Mutating an antibody Fv against a MafI family immunity protein

The target is a MafI family immunity protein from an Acidimicrobiia bacterium, possibly a single domain of it: MECSTSLAGVSDPCGLNGCALPWSSCDTGGMSAVDYDDLRGRLMALLIGFGDRLTAEQSRLGHEFLDHNELGLALEIMADWLAEDSAAIADSEHDAMVRLAADMGMDDRVVRVLGDIPRSG

The starting Fv, with its heavy chain (HC) and light chain (LC) each numbered sequentially: VH: EVQLVESGPGLVKPSETLSLTCTVSRFLISLLYWTWIRQPPGKGLEWIGGIDRSGSTYYSSWAKSRVTISVDTSKNQFSLKLSSVTAADTAVYYCARGHNISPSLYSRFDLWGQGTLVTVSS VL: DIQMTQSPSSLSASVGDRVTITCQSIKSIGTIIVGWYQQKPGKAPKLLIYEASTLQSGVPSRFSGSGSGTDFTLTISSLQPEDFATYYCAGYLSSSPPTTFGQGTKVEIK

This is the structural model for those sequences.
Amino acid sequence: MECSTSLAGVSDPCGLNGCALPWSSCDTGGMSAVDYDDLRGRLMALLIGFGDRLTAEQSRLGHEFLDHNELGLALEIMADWLAEDSAAIADSEHDAMVRLAADMGMDDRVVRVLGDIPRSG
Amino acid sequence: EVQLVESGPGLVKPSETLSLTCTVSRFLISLLYWTWIRQPPGKGLEWIGGIDRSGSTYYSSWAKSRVTISVDTSKNQFSLKLSSVTAADTAVYYCARGHNISPSLYSRFDLWGQGTLVTVSS
Amino acid sequence: DIQMTQSPSSLSASVGDRVTITCQSIKSIGTIIVGWYQQKPGKAPKLLIYEASTLQSGVPSRFSGSGSGTDFTLTISSLQPEDFATYYCAGYLSSSPPTTFGQGTKVEIK
Repeated sequence: MECSTSLAGVSDPCGLNGCALPWSSCDTGGMSAVDYDDLRGRLMALLIGFGDRLTAEQSRLGHEFLDHNELGLALEIMADWLAEDSAAIADSEHDAMVRLAADMGMDDRVVRVLGDIPRSG
Repeated sequence: EVQLVESGPGLVKPSETLSLTCTVSRFLISLLYWTWIRQPPGKGLEWIGGIDRSGSTYYSSWAKSRVTISVDTSKNQFSLKLSSVTAADTAVYYCARGHNISPSLYSRFDLWGQGTLVTVSS
Repeated sequence: DIQMTQSPSSLSASVGDRVTITCQSIKSIGTIIVGWYQQKPGKAPKLLIYEASTLQSGVPSRFSGSGSGTDFTLTISSLQPEDFATYYCAGYLSSSPPTTFGQGTKVEIK
């Protein structure tokens, strides 16, 4: 990792920018390959941490979304499931999901749904 | 990016079966809900039916006797068969992605194919 | 299948106008959920609004949806040149996938 992993970019539209490593500034919806790995890991930790607050079927589908890089959809459906089942979440879980929605540039709906989920502290 | 592409014959003779396939790329078809919607020339949109993750099918009341929707997970495709066609079945046919993971999202059709015109003519 | 009646069937408006389109269902048992779609000639429909009032990602904030029960409204707060199109509502009863589109509203240049 000899190149800076931030600030890659002056207006070089998917061209080579003097650094052999990152194509992370190439527009694929505003996300790089590094961003996908970080976001997926954070979402997977949440999915696992919800444990039996999700059904076995819900957990399996969540894993499939994450395995196929449907990260925004995975967050939306976890929020919907928790809200529909009134499954309580910790403040840290709520805040992590809100941060993920912001990092992925998601609309306000998921944050509103998260606000409907009971809090355990 | 996820893409949906309709394919099939553009011309079908009356009384025969209209057969279309939607190919889905960069998204596993087994994850969500998939629908067919049509639009006769100069007219509005008309929902035909869909198929969910479990293989359960849903049809509009007019479609139930003539329509079969099926999925081929190995090819990541789903299909429409409409039997006994007449000139009234001439339309642009769209495939679209739906969401059956929450009751409030069942008809959130957020991705559509480009559509394919099927003409029923002798 | 529920019925969705859309009005007006067409309207003429100028750039900058506020446009309101309504969609009404025949009364039925259960909760009706509505989405709104835009279609330009020769193109597939595009989702604008789902769950009656939730803006789809990437849709400009001049589009808004409102309503509940049997009466739903799409509003364009300040019409732009790219908004001249046909608009459809789509409704269904909660927990049931069968959907019905309204007849459409064509928004034309005055």

Every structure here is a prediction, and every statement about binding is inferred from those structures rather than measured.

1. Q: HC Leu28 in CDR-H1 rests against target His68, while LC Leu55 and Ser57 in CDR-L2 only graze target Asp107. What follows from HC Leu28→Ile / LC Leu55→Pro / LC Ser57→Thr? A: The variant is predicted to destabilize the complex, and the starting design remains the running best. No reliable binding geometry emerges. Isoleucine branches closer to the backbone than leucine, and proline restricts a loop, so either might disturb the fit, but the mutations cannot be judged separately.

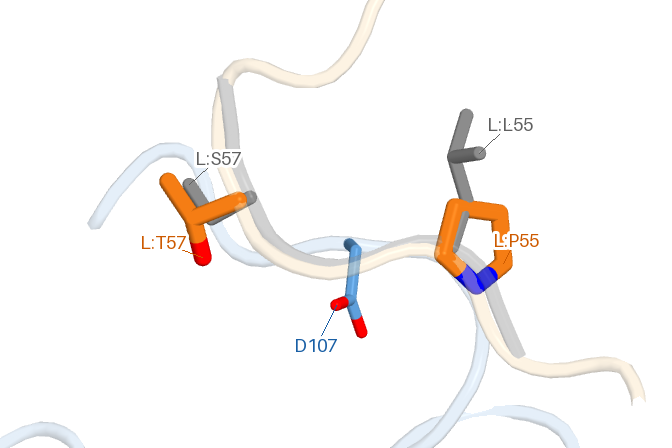
LC Ser57→Thr and Leu55→Pro near target Asp107, laid onto the earlier pose, with old side chains gray, new ones orange and target residues blue. Dashes in these pictures mark polar contacts in a single prediction; the text counts only contacts that most of the models share.

2. Q: Besides the contact of HC Leu28 with target His68, CDR-H3 sets HC Ile101 against target Ile77 and HC Leu105 against target Arg109. How does HC Leu28→Tyr / Ile101→Val / Leu105→Gln fare? A: It is predicted to be harmless but no better, and is not kept. Tyr28 still meets His68. Val101 touches target Leu61, Phe65 and Ile77, with a backbone hydrogen bond to Trp81, and Gln105 hydrogen-bonds to target Asp80. HC Arg53 gains a salt bridge to target Glu57, but the LC loses some contact with target Arg109 and Arg112. Gains and losses may cancel.

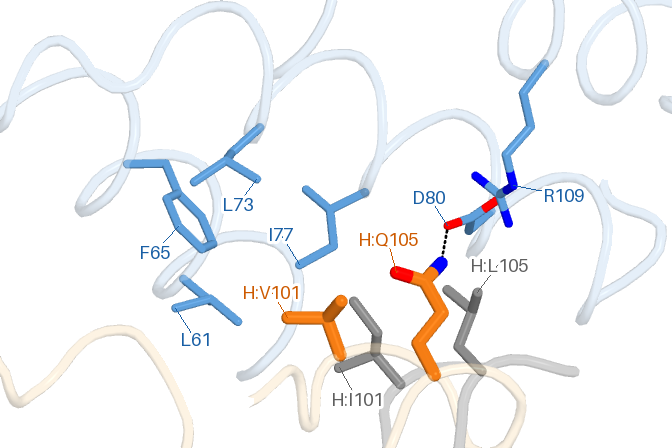
HC Ile101→Val and Leu105→Gln with target Leu61, Phe65, Leu73, Ile77, Asp80 and Arg109.

3. Q: HC Leu31 in CDR-H1 lies against the ring of target Phe65. What does HC Leu31→Met do? A: Predicted affinity is lower, so Leu31 stays. The variant cannot be placed on the target with confidence. Both side chains are hydrophobic, which suggests that shape matters here: compact, branched leucine may fit this helix face better than flexible methionine.

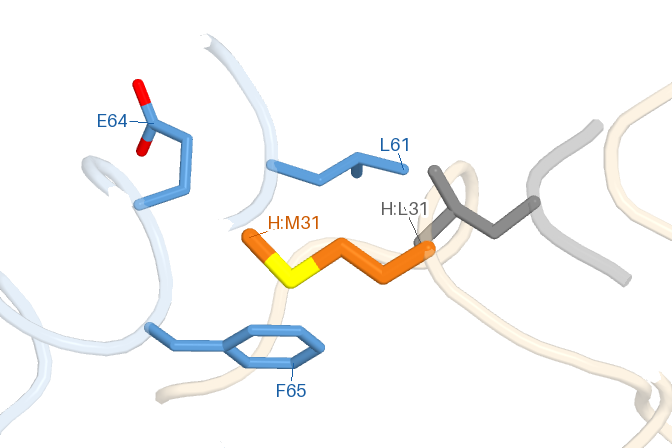
HC Leu31→Met with target Leu61, Glu64 and Phe65.

4. Q: HC Leu28 contacts target His68, and in CDR-H3, HC His99 and Ser104 just brush target Leu73 and Arg109, respectively. What comes of HC Leu28→Tyr / His99→Tyr / Ser104→Arg? A: The variant outperforms in silico and becomes the running best. The pose shifts, and Tyr28 touches both target Trp23 and His68, a plausible setting for an aromatic ring. Tyr99 still only skims Leu73, while Arg104 sits near the like charge of Arg109, which would not explain a gain. HC Arg53 picks up a salt bridge to target Glu57 and HC Ile101 reaches target Leu61, though LC Glu51 lies less snugly against Arg109. The credit belongs to the set, especially as Tyr28 also appears in the neutral variant 2.

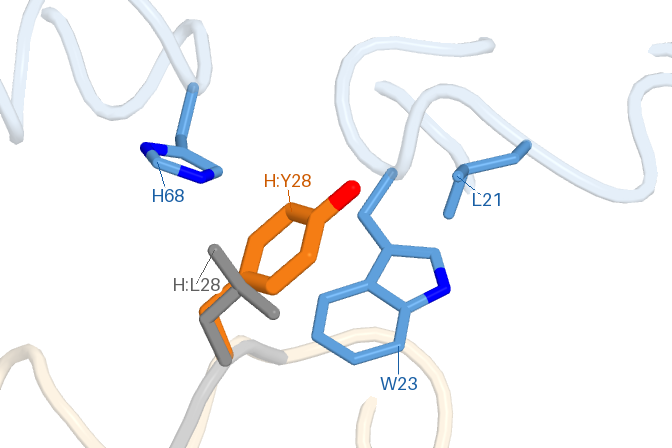
HC Leu28→Tyr with target Leu21, Trp23 and His68, the old binder laid onto the new pose.

5. Q: In CDR-H3, HC Tyr99 skims target Leu73, HC Arg104 is close to target Arg109, and HC Tyr106 has no steady partner. What is the effect of HC Tyr99→Arg / Arg104→Gly / Tyr106→Phe? A: It is predicted to be very harmful and is dropped. No dependable pose is found, so any benefit from removing the like-charge pair is hidden. A new charge beside a leucine, or a loop loosened by glycine, could be responsible.

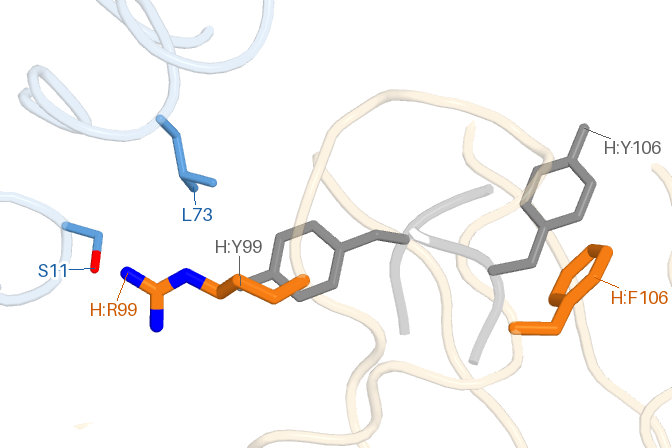
HC Tyr99→Arg and Tyr106→Phe with target Ser11 and Leu73, laid onto the earlier pose.

6. Q: With HC Tyr99 at the edge of target Leu73, what does HC Tyr99→Arg do alone? A: It underperforms in silico, again without a trustworthy pose, and Tyr99 is retained. This nonpolar spot probably accommodates a ring better than a long, charged side chain. The loss is smaller than in variant 5, suggesting that Gly104, Phe106 or both add harm there.

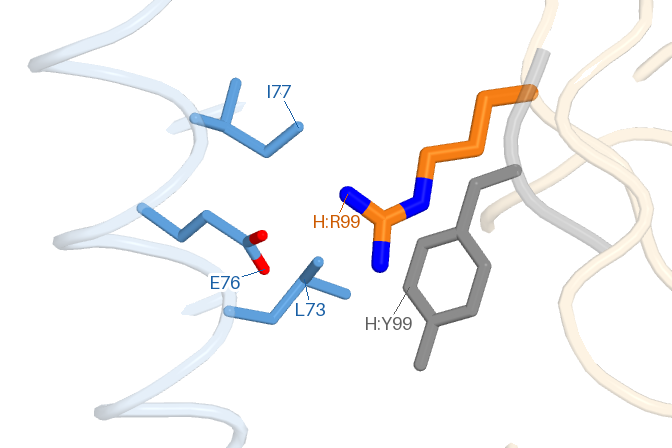
HC Tyr99→Arg with target Leu73, Glu76 and Ile77.

7. Q: HC Tyr28 lies against target Trp23 and His68, whereas HC Ser56 in CDR-H2 makes no lasting contact. What happens with HC Tyr28→Arg / Ser56→Glu? A: Predicted affinity is much lower, and the running best stands. The binding geometry becomes uncertain. Arginine may be a poor substitute for the ring at position 28, and glutamate may be repelled by this acidic target, but neither is tested alone.

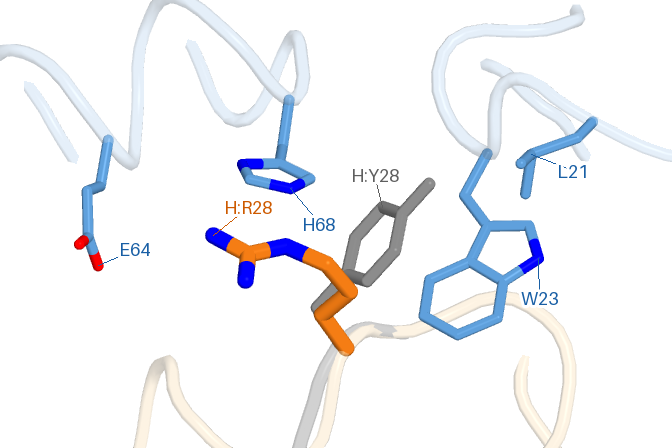
HC Tyr28→Arg with target Leu21, Trp23, Glu64 and His68, laid onto the earlier pose.

8. Q: HC Arg53 in CDR-H2 forms salt bridges with target Glu57 and Glu64 and leans on Leu61. Where does HC Arg53→Tyr lead? A: It is predicted to stabilize the complex and is carried forward. Tyr53 keeps the Leu61 contact, while the salt bridges disappear and HC Ile101 loses touch with Leu61. Exposed salt bridges often contribute little because water competes for the charges, so covering the leucine with a ring may be worth more.

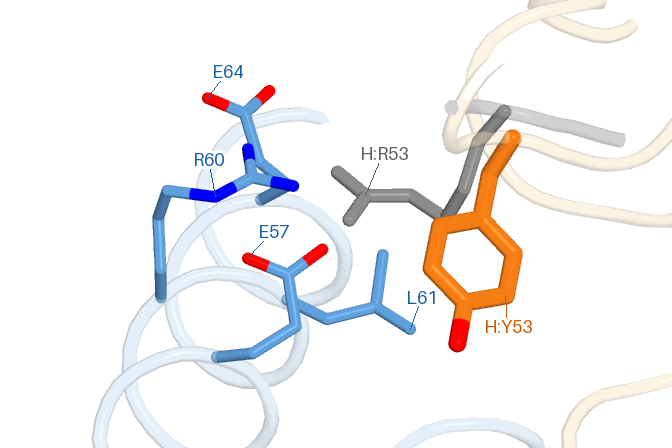
HC Arg53→Tyr with target Glu57, Arg60, Leu61 and Glu64.

9. Q: HC Ser54 in CDR-H2 has no consistent partner, and LC Thr54 in CDR-L2 rests on target Arg109. How does HC Ser54→Asn / LC Thr54→Asn compare? A: The pair underperforms in silico and is set aside. The pose moves, HC Asn54 grazes target Glu57 and Arg60, and LC Asn54 keeps the Arg109 contact while hydrogen-bonding to target Arg112. These contacts do not explain the loss.

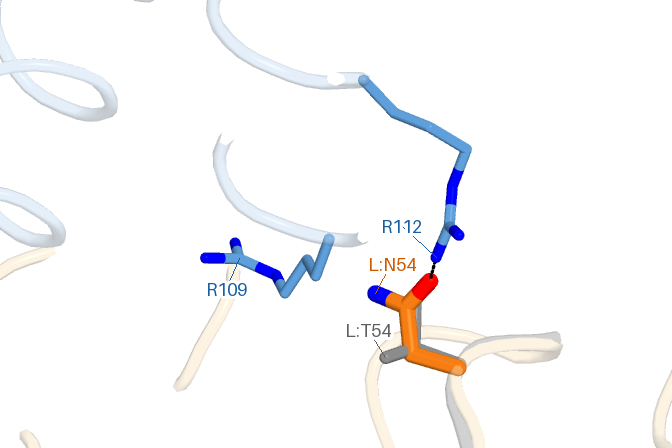
LC Thr54→Asn with target Arg109 and Arg112.

10. Q: HC Phe27 in CDR-H1 sits against target Glu70 and Leu73. What does the added hydroxyl of HC Phe27→Tyr bring? A: Predicted affinity is higher, making this the running best. Tyr27 stays against Glu70 and now hydrogen-bonds to it, the likely source of the gain. HC Ile101 takes up contact with Leu73, and HC Ser102 hydrogen-bonds to target Asp80. The gain comes despite lost contacts of HC Leu31 with target Glu64 and HC Leu32 with Leu73, and a lost salt bridge from HC Arg108 to target Glu76.

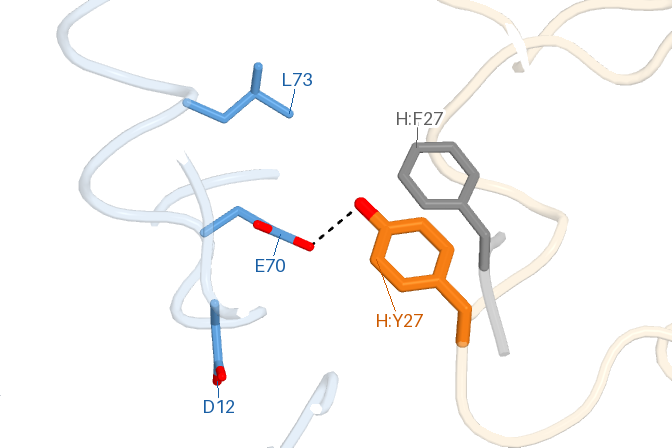
HC Phe27→Tyr with target Asp12, Glu70 and Leu73.

11. Q: HC Pro103 in CDR-H3 presses against target Glu84. What is the result of HC Pro103→Asn? A: It is predicted to destabilize the complex severely and is discarded. No convincing pose remains. Asparagine can donate hydrogen bonds to a glutamate, but its shape or backbone preferences may not suit this part of the loop.

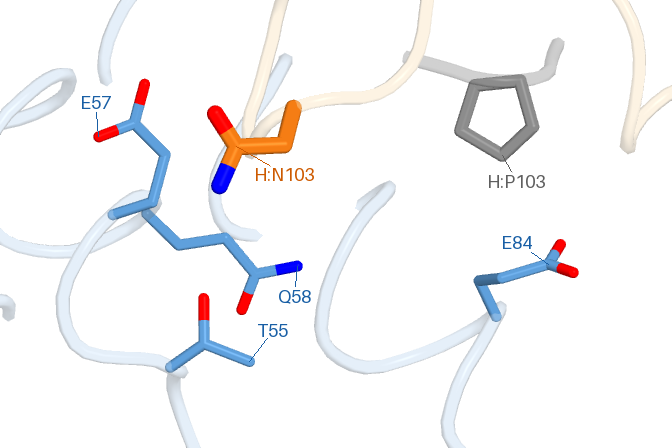
HC Pro103→Asn with target Thr55, Glu57, Gln58 and Glu84, laid onto the earlier pose.

12. Q: HC Ile101 touches target Phe65, Leu73 and Ile77 and bonds through its backbone to Trp81, while HC Pro103 meets target Glu84. What about HC Ile101→Val / Pro103→Thr? A: The pair is predicted to be helpful and becomes the running best. In a shifted pose, Val101 gives up Leu73 but keeps the other contacts. Thr103 lies against Glu84 and hydrogen-bonds to it through both side chain and backbone, and HC Ser102 bonds to Glu84 too. Threonine has a backbone NH that proline lacks, and its short, branched side chain may place a donor where asparagine cannot. Its contribution is not isolated from that of Val101, however.

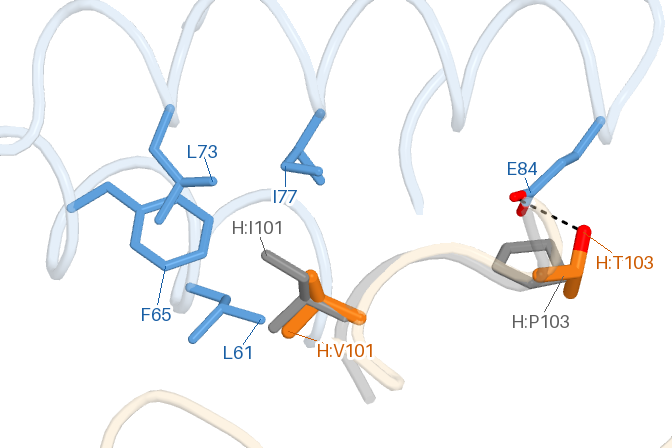
HC Ile101→Val and Pro103→Thr with target Leu61, Phe65, Leu73, Ile77 and Glu84.

13. Q: HC Tyr27 hydrogen-bonds to target Glu70, and HC Leu105 now only brushes target Ile77, Asp80 and Arg109. How does HC Tyr27→Phe / Leu105→Gln perform? A: It is predicted to be harmful, so the running best is unchanged. Phe27 touches Glu70 without the hydrogen bond. Gln105 bonds to target Glu76 and Asp80, and HC Leu32 and Arg108 recover their earlier contacts. However, HC Val101 leaves target Phe65, and HC Arg104 moves away from target Val113 and Arg109. Losing the hydroxyl is a likely cost, given variant 10, though Gln105 may share the blame.

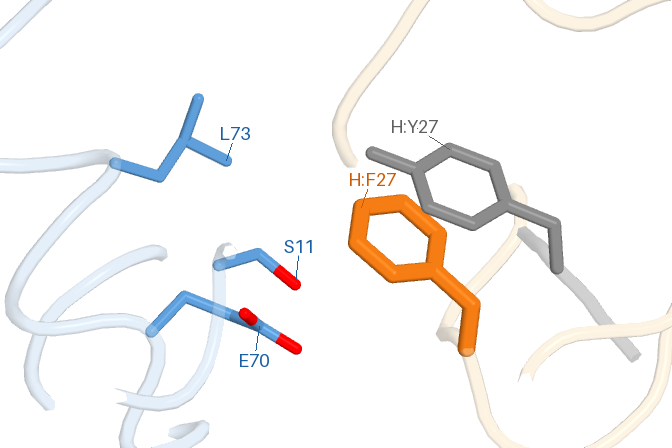
HC Tyr27→Phe with target Ser11, Glu70 and Leu73.

14. Q: HC Tyr53 covers target Glu57 and Leu61, and HC Thr103 bonds to target Glu84. HC Arg104, still near target Arg109, touches Asp80 and Val113 and forms a salt bridge with Asp116. What does HC Tyr53→Arg / Thr103→Asn / Arg104→Asn yield? A: It underperforms by a wide margin in silico, has no credible pose, and is not kept. Arg53 and Asn103 each compare poorly in earlier single mutations, and Asn104 cannot form a salt bridge, so all three may contribute.

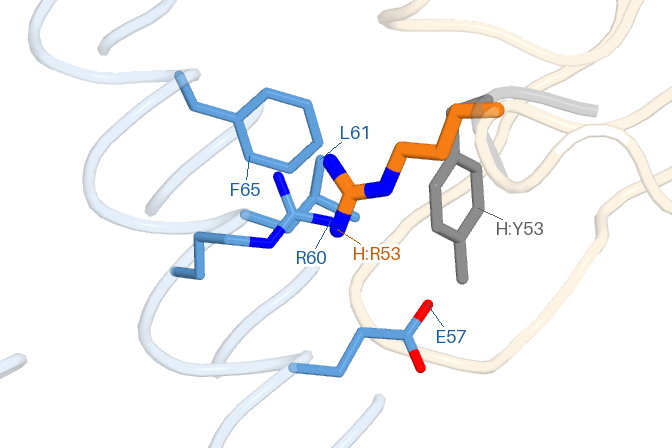
HC Tyr53→Arg with target Glu57, Arg60, Leu61 and Phe65, laid onto the earlier pose.

The best design overall is variant 12, which far outperforms the start in silico and has a confidently predicted interface. It carries HC Phe27→Tyr / Leu28→Tyr / Arg53→Tyr / His99→Tyr / Ile101→Val / Pro103→Thr / Ser104→Arg, with the LC unchanged: VH: EVQLVESGPGLVKPSETLSLTCTVSRYYISLLYWTWIRQPPGKGLEWIGGIDYSGSTYYSSWAKSRVTISVDTSKNQFSLKLSSVTAADTAVYYCARGYNVSTRLYSRFDLWGQGTLVTVSS VL: DIQMTQSPSSLSASVGDRVTITCQSIKSIGTIIVGWYQQKPGKAPKLLIYEASTLQSGVPSRFSGSGSGTDFTLTISSLQPEDFATYYCAGYLSSSPPTTFGQGTKVEIK

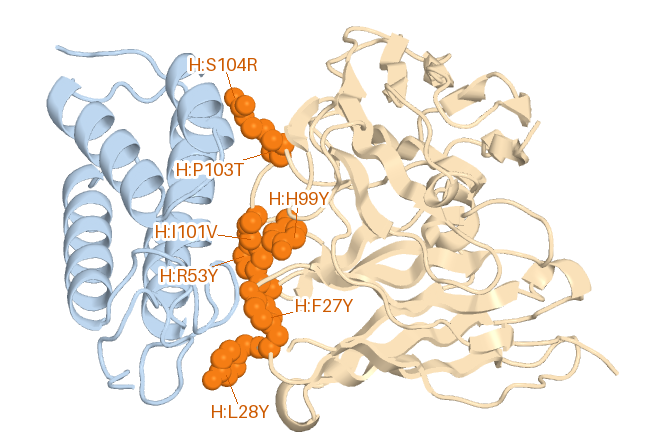
The final complex, with the target pale blue, the binder pale orange and side chains that differ from the start as orange spheres.

For this target, the predictions favor rings and compact hydrophobic side chains along its helices. That means HC Tyr53 on target Leu61, HC Tyr28 and Leu31 at target His68, HC Tyr99 on target Leu73, and HC Val101 on target Phe65 and Ile77, with its backbone bonded to Trp81. For the acidic residues, they favor hydroxyl donors: HC Tyr27 for target Glu70, and HC Ser102 and Thr103 for target Asp80 and Glu84. HC Arg104 pairs with target Asp116, while LC Tyr50, Glu51 and Thr54 hold target Arg109, with Thr54 also bonding to Arg112. Single mutations best support Tyr27 and Tyr53, as the other adopted changes arrive in groups.

The predictions argue against Met31, Arg53, Arg99 and Asn103 in the HC and, less directly, against Arg28 or giving up Arg104. Although the target is acidic, added positive charge or extra hydrogen bonds do not reliably raise predicted affinity; the side chain's shape apparently has to fit as well.